Scientist: A proline sits in a target loop, close in sequence to a leucine and a valine, at a site that also includes charged residues. The target is an ASCH domain-containing protein from Katanobacteria, possibly just one domain of it.

Target: MKTMDHVAIMKKRWGLLPKILEGKKTVESRWHKSKTAPWNKIKTRDTIYFKNSGEKVITKAIISKVEQLEIHNNKQALKIMNRYSKQDLGTTGISNIVKEYISNKNYAIFVHFNNVELVNPFAIDKSGFGMQSAWLTVENIDRVKV

Starting minibinder: QDDDSFSAYDFKGMSPEERRRFKRKVIARYYALAERSSGSSDSESTQRLLARLRSIMRALDRQ

Predicted complex (target, then binder):
């Protein structure tokens, strides 16, 4: 099957994009109440591009593993997120902001990646996706690259 | 005007700690430059610096 391209849009205040470039962050997790993108649309060898909201894409990586989990309560969510805190957050624990983010979610996706590199910066056109979208999946990045 | 701190480094002579510090400087510079260019990005000197920083990062990551 042909590989897909993904854009992971991140919150700048979480400070995670520099950690990707430093090699401290090797997992990107996404937590949702429903089966929201990229659930069942993401696989090994897909390319992931990273950006902060409102800023240009500056880095990409290759997806090495995808784990999709059903979450049944907040204690389970905390246990799982703490298991990945170093790989996802670059920390040995999780902050209250992260605890709030994962609360009352039913689905978690853990996207493992490697081969991180800088790219020439480019903007993303989200007009064909919802304004609340924090993840885009396309057949080719050029379809959303500005 | 070229920034000698990014063009003159000999990576082979750096200790592991010196290399980590230098990598963080390259990352910080690239991040800042990309942010400032988000409205308009087409100056030749800006593109040249971005390309040089990408090349430096590749060299650092090969170690």
């Amino acid at each position: 099957m042909k590989t897909m391209d993904h854009v992971a849009i991140m919150k700048k205040r979480w400070g995670l994009l520099p950690k990707i470039l430093e090699g401290k962050k090797t997992v990107e997790s996404r937590w949702h109440k429903s089966k929201t993108a990229p659930w069942n649309k993401i696989k090994t060898r897909d390319t992931i591009y990273f950006k902060n909201s409102g800023e240009k894409v500056i880095t990409k990586a290759i997806i090495s593993k995808v784990e999709q989990l059903e979450i049944h309560n907040n204690k389970q969510a905390l246990k799982i997120m703490n298991r990945y805190s170093k790989q996802d957050l670059g920390t040995t624990g999780i902050s209250n902001i992260v605890k709030e983010y994962i609360s009352n979610k039913n689905y978690a996706i853990f996207v493992h990646f490697n081969n991180v590199e800088l790219v020439n910066p480019f903007a993303i056109d989200k007009s064909g996706f919802g304004m609340q979208s924090a993840w885009l999946t396309v057949e080719n990045i050029d379809r959303v690259k500005v | 005007q070229d920034d000698d701190s990014f063009s003159a480094y000999d990576f082979k002579g750096m200790s592991p700690e010196e290399r980590r510090r230098f990598k963080r400087k390259v990352i910080a510079r690239y991040y800042a430059l990309a942010e400032r260019s988000s409205g308009s990005s087409d100056s030749e000197s800006t593109q040249r610096l971005l390309a040089r920083l990408r090349s430096i990062m590749r060299a650092l990551d090969r170690q």

How should I read the results?

Colleague: Every structure and every change in binding here is computed, and none is measured. Each variant is compared with the reference, the best design so far, beginning with that starting sequence.

Scientist: Take I27L, S41N and R54K. The binder's Ile27 rests on target Leu21 and Glu22, and its Ser41 has no steady contact. Its Arg54 lies along target Leu118, Val119 and Asn120, hydrogen-bonding to Asn120.

Colleague: The calculation strongly disfavors this variant and finds no reliable pose. Lysine keeps the charge but lacks arginine's broad hydrogen-bonding group, which may matter, though the mutations cannot be separated.

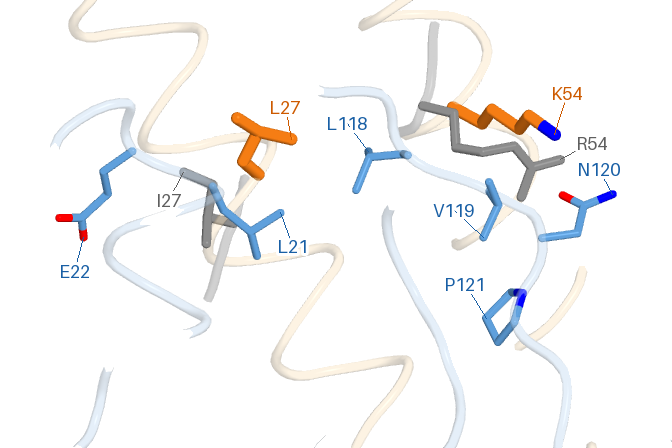
R54K and I27L near target Leu21, Glu22 and Leu118 to Pro121, with old side chains gray, new ones orange and target residues blue. Each close-up shows one of several predicted models, with close polar atoms joined by dashes; the text goes by what most predictions agree on, which may be fewer bonds.

Scientist: What about A34W, E35Q and S38W? The binder's Ala34 touches target Pro121, its Glu35 pairs with target Lys12 while lying against target Glu55, and its Ser38 grazes target Lys56.

Colleague: That comes out far behind in the prediction, with its placement uncertain. Tryptophan may be too large for the space alanine fills beside the proline.

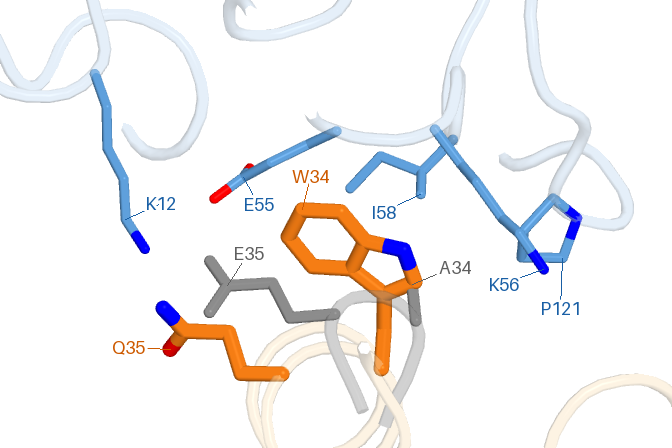
A34W and E35Q with target Lys12, Glu55, Lys56, Ile58 and Pro121.

Scientist: And K23E, Y31I and R54I? The binder's Lys23 leans on target Glu22. Its Tyr31 covers target Leu17, Pro18 and Ile58 and hydrogen-bonds to target Asn52, while its Arg54 holds the Asn120 loop.

Colleague: They are predicted to destabilize the complex greatly, leaving no trustworthy structure. Plausibly, an acid is unwelcome beside target Glu22, and neither isoleucine can replace the side-chain hydrogen bonds.

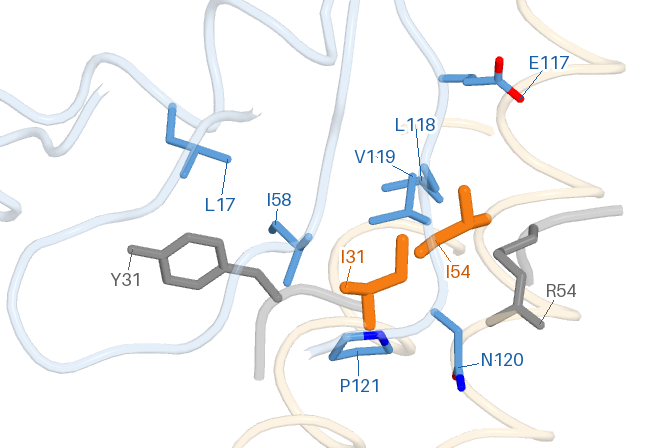
Y31I and R54I, overlaid on the reference pose, with target Leu17, Ile58 and Glu117 to Pro121.

Scientist: Consider A34R, E35Y and R54Q, replacing the binder's contacts with target Pro121, with Lys12 and Glu55, and with the Asn120 loop, respectively.

Colleague: The prediction puts this far behind, without a dependable docking. Crowding at the proline or glutamine's shorter reach could be responsible.

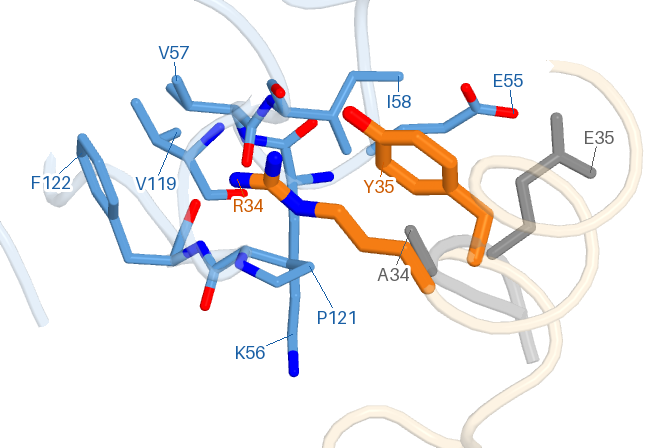
E35Y and A34R, overlaid on the reference pose, with target Glu55 to Ile58, Val119, Pro121 and Phe122.

Scientist: How do Y30I, S37Y and L53I fare? The binder's Tyr30 nestles among target Ile58, Leu118 and Pro121 and hydrogen-bonds to the target's Val119 backbone. The backbone of its Ser37 bonds to target Lys56, and its Leu53 brushes target Leu118.

Colleague: They are heavily disfavored by the calculation, and the pose is unresolved. Tyrosine offers both a ring for packing and a hydroxyl for bonding, so losing it is a reasonable suspect.

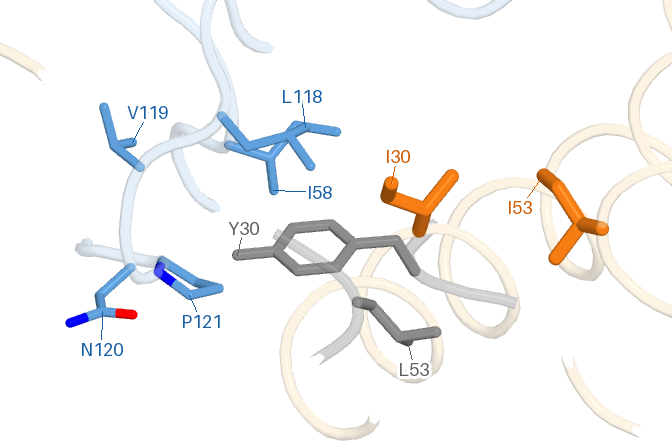
Y30I and L53I with target Ile58 and Leu118 to Pro121.

Scientist: Suppose those same binder residues, facing the target's hydrophobic patch and Lys56, take Y30N, S37Q and L53F.

Colleague: A large destabilization is predicted, again with no clear pose. Neither nonpolar isoleucine nor polar asparagine seems to stand in for the tyrosine, although the accompanying mutations cloud that inference.

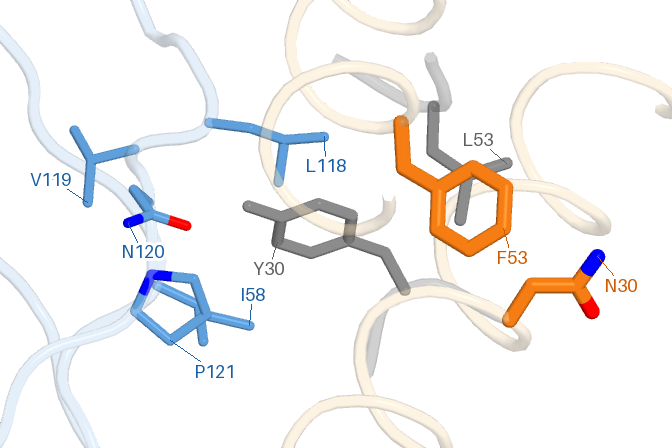
Y30N and L53F, overlaid on the reference pose, with target Ile58 and Leu118 to Pro121.

Scientist: What of F6Y and M57H? The binder's Phe6, in a loop, has no lasting target contact, and its Met57, in the second helix, touches target Leu118.

Colleague: This variant comes out ahead in the prediction and becomes the reference. The binder's His57 keeps the Leu118 contact and hydrogen-bonds to the target's Leu21 backbone, while its Lys23 gains a bond to the target's Glu22 backbone. Its Tyr6 still makes no steady contact, so histidine's combination of packing and bonding is the likelier explanation, though it is not isolated.

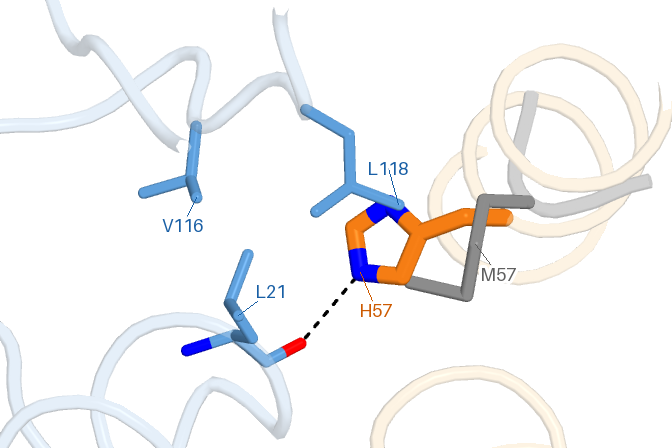
M57H with target Leu21, Val116 and Leu118.

Scientist: From there, take I27A, A34D and R54P. The old side chains meet target Leu21 and Glu22, Pro121, and the Asn120 loop, respectively.

Colleague: The calculation disfavors them by a wide margin and cannot place the binder with confidence. Alanine offers less packing, aspartate brings charge to a nonpolar contact, and proline tends to break helices; any could contribute.

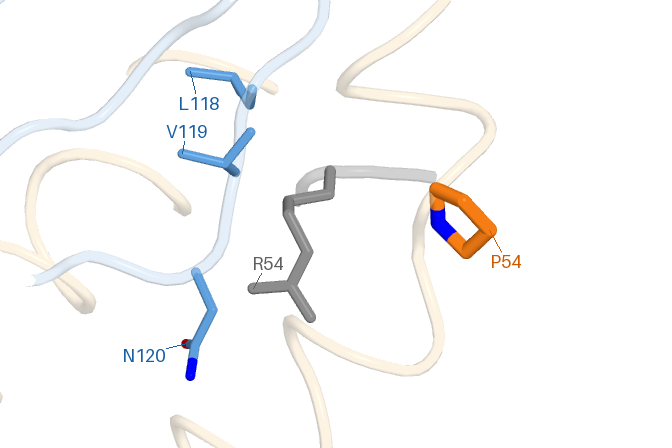
R54P, overlaid on the reference pose, with target Leu118, Val119 and Asn120.

Scientist: How about Y31M, E35R and D42F? The binder's Tyr31 now contacts target Leu17 and Ile58 and hydrogen-bonds to target Asn52 and Glu55. Its Glu35 pairs with target Lys12 but sits near target Glu55, and its Asp42 has no steady partner.

Colleague: These are predicted to stabilize the complex, and all are carried into the new reference. The binder's Met31 lies against target Pro18 and Ile58, giving up the tyrosine's hydrogen bonds. Its Arg35 forms a salt bridge with target Glu55, though it is near the like-charged Lys12. Its Phe42 settles on target Lys56 and Pro121, and its Ala34 backbone gains a bond to that lysine. Added nonpolar contact and the switched charge pairing may both help.

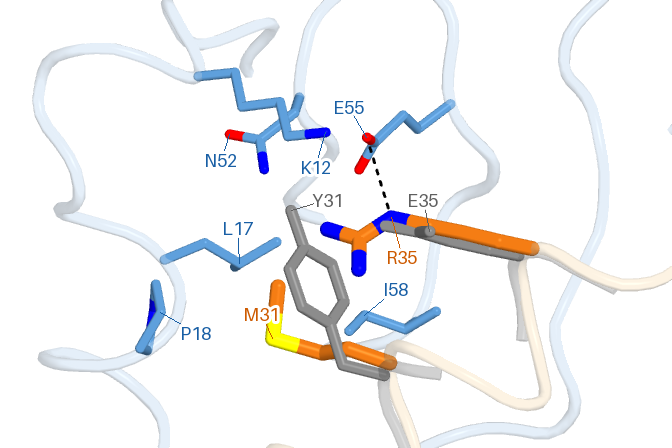
Y31M and E35R with target Lys12, Leu17, Pro18, Asn52, Glu55 and Ile58.

Scientist: And R24K with S38D? The binder's Arg24 touches target Glu22, close to the target's own Lys24, and the binder's Ser38 now lacks a steady contact.

Colleague: The prediction is essentially unchanged, so the reference stays. The new lysine has the same neighbors and the aspartate finds no partner. The backbone bonds from binder Ala34 and Ser37 to target Lys56 disappear at no evident cost.

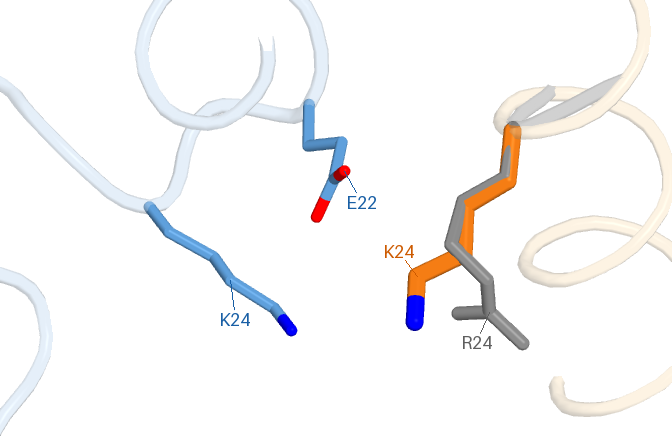
The binder's R24K with target Glu22 and Lys24.

Scientist: Now combine R24K, beside target Glu22, with R36A and S37T. The binder's Arg36 has no regular contact, and its Ser37 bonds through its backbone to target Lys56.

Colleague: The calculation has no real preference. Lysine keeps the arginine's contacts, alanine engages nothing, and threonine retains the bond, as one might expect of a backbone interaction.

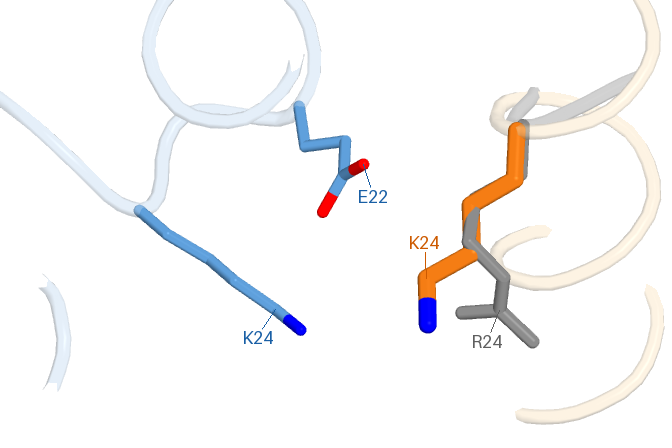
R24K in the binder, beside target Glu22 and Lys24.

Scientist: What happens with G39P and L53F? The backbone of binder Gly39 hydrogen-bonds to target Lys56, and binder Leu53 only skims target Leu118.

Colleague: The pair falls far behind in the prediction, with no credible pose. Proline could distort the binder's loop, or phenylalanine could crowd the packing around its second helix.

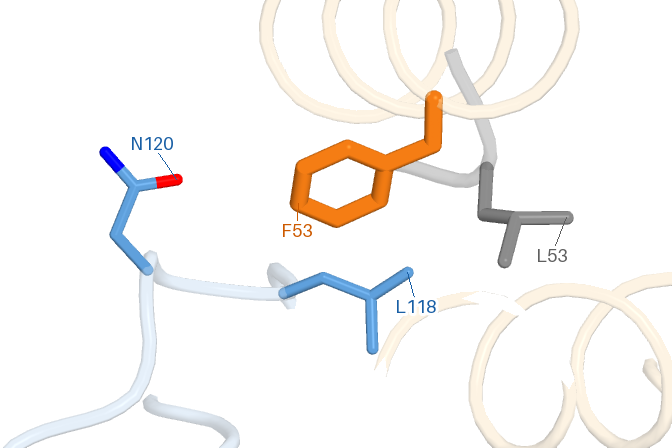
L53F with target Leu118 and Asn120.

Scientist: And just R24K and S37T, at the contacts with target Glu22 and Lys56?

Colleague: Predicted binding stays about level. Both contacts persist, suggesting that these conservative swaps preserve what the positions supply.

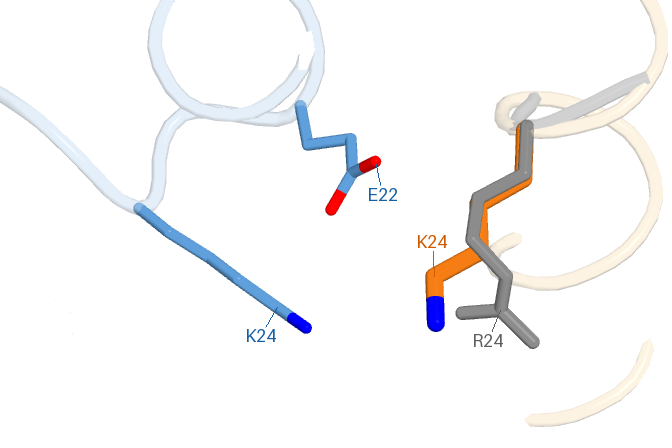
Target Glu22 and Lys24 around the binder's R24K.

Scientist: Take I27V and D61N. The binder's Ile27 sits on target Leu21 and Glu22, and its Asp61 lightly contacts target Leu21 and Val116.

Colleague: This ties roughly with the reference in the prediction and is not kept. The binder's Val27 meets target Pro18 and Leu21, and its Asn61 hydrogen-bonds to the target's Val116 backbone. However, binder Lys23 loses its bond to target Glu22, and binder Ala34 and Ser37 lose theirs to target Lys56. Gains and losses may cancel.

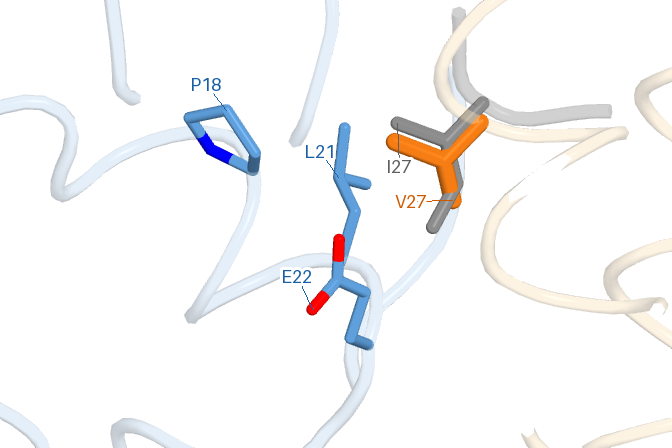
I27V with target Pro18, Leu21 and Glu22.

Scientist: What about R24N, R54L and D61Y? The old residues respectively touch target Glu22, hold the Asn120 loop, and graze Leu21 and Val116.

Colleague: They are predicted to destabilize the complex severely, and the docking is uncertain. Leucine cannot supply arginine's side-chain hydrogen bond, a possible cause alongside the other changes.

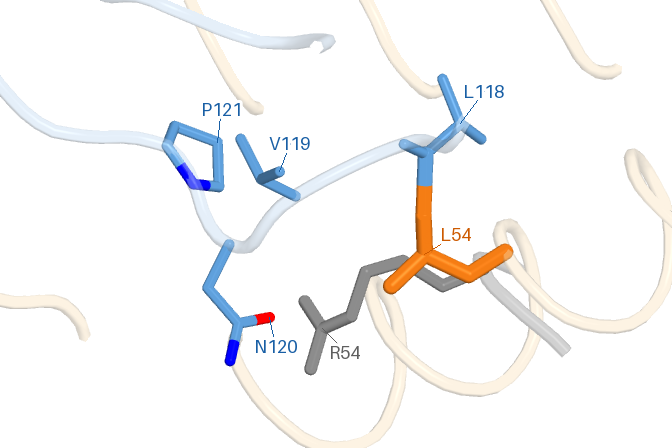
R54L with target Leu118 to Pro121.

Scientist: And R24K with E44R? The binder's Arg24 lies by target Glu22 and Lys24, while its Glu44 has no stable contact.

Colleague: The calculation is about indifferent. Lysine keeps the same neighbors, and binder Arg44 remains unengaged, which probably explains why reversing that charge matters little.

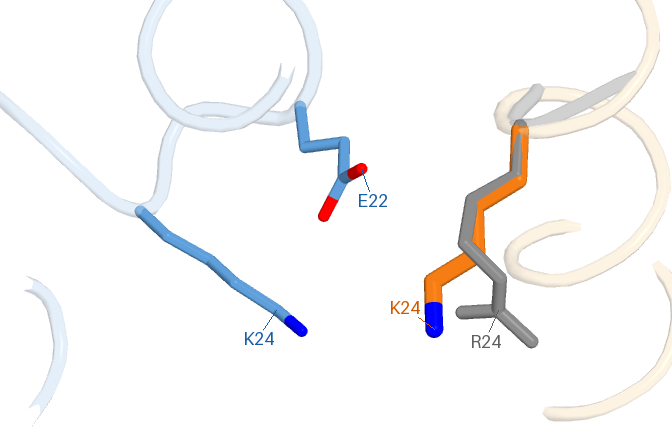
The R24K site of the binder with target Glu22 and Lys24.

Scientist: Which design is best overall?

Colleague: The one carrying F6Y, Y31M, E35R, D42F and M57H, which is favored over the start by the calculation and has a confidently modelled interface.

Final design: QDDDSYSAYDFKGMSPEERRRFKRKVIARYMALARRSSGSSFSESTQRLLARLRSIHRALDRQ

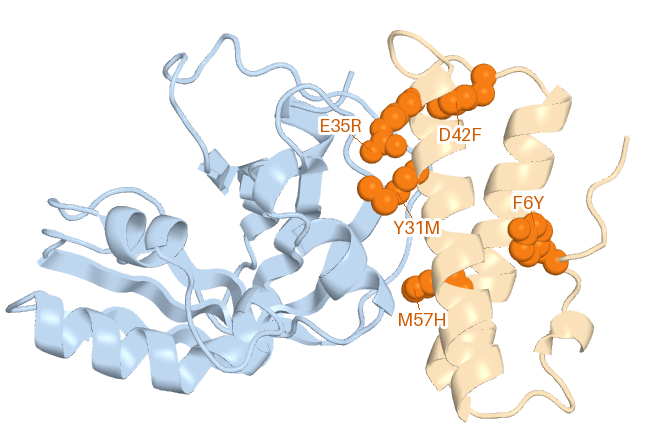
The whole final complex, with the target pale blue, the binder pale orange and side chains that differ from the start as orange spheres.

Scientist: So what does this target want from a binder?

Colleague: The predictions favor covering target Ile58, Leu118 and Pro121 while hydrogen-bonding to the nearby backbone and Asn120. In the binder, that means aromatic, hydroxyl-bearing Tyr30, small Ala34 and long Arg54, with Leu50 also against the proline. Every variant replacing Tyr30, Ala34 or Arg54 is strongly disfavored, although always with other mutations present.

Around that core, the predictions favor binder His57 reaching the target's Leu21 backbone, and the combination of nonpolar Met31, positive Arg35 facing target Glu55, and aromatic Phe42 on target Lys56 and Pro121. Binder position 27 appears to accept isoleucine or valine, position 24 arginine or lysine, and position 37 serine or threonine. The predictions suggest avoiding bulk or charge at binder position 34, even a conservative swap at 54, and proline at 39 together with phenylalanine at 53.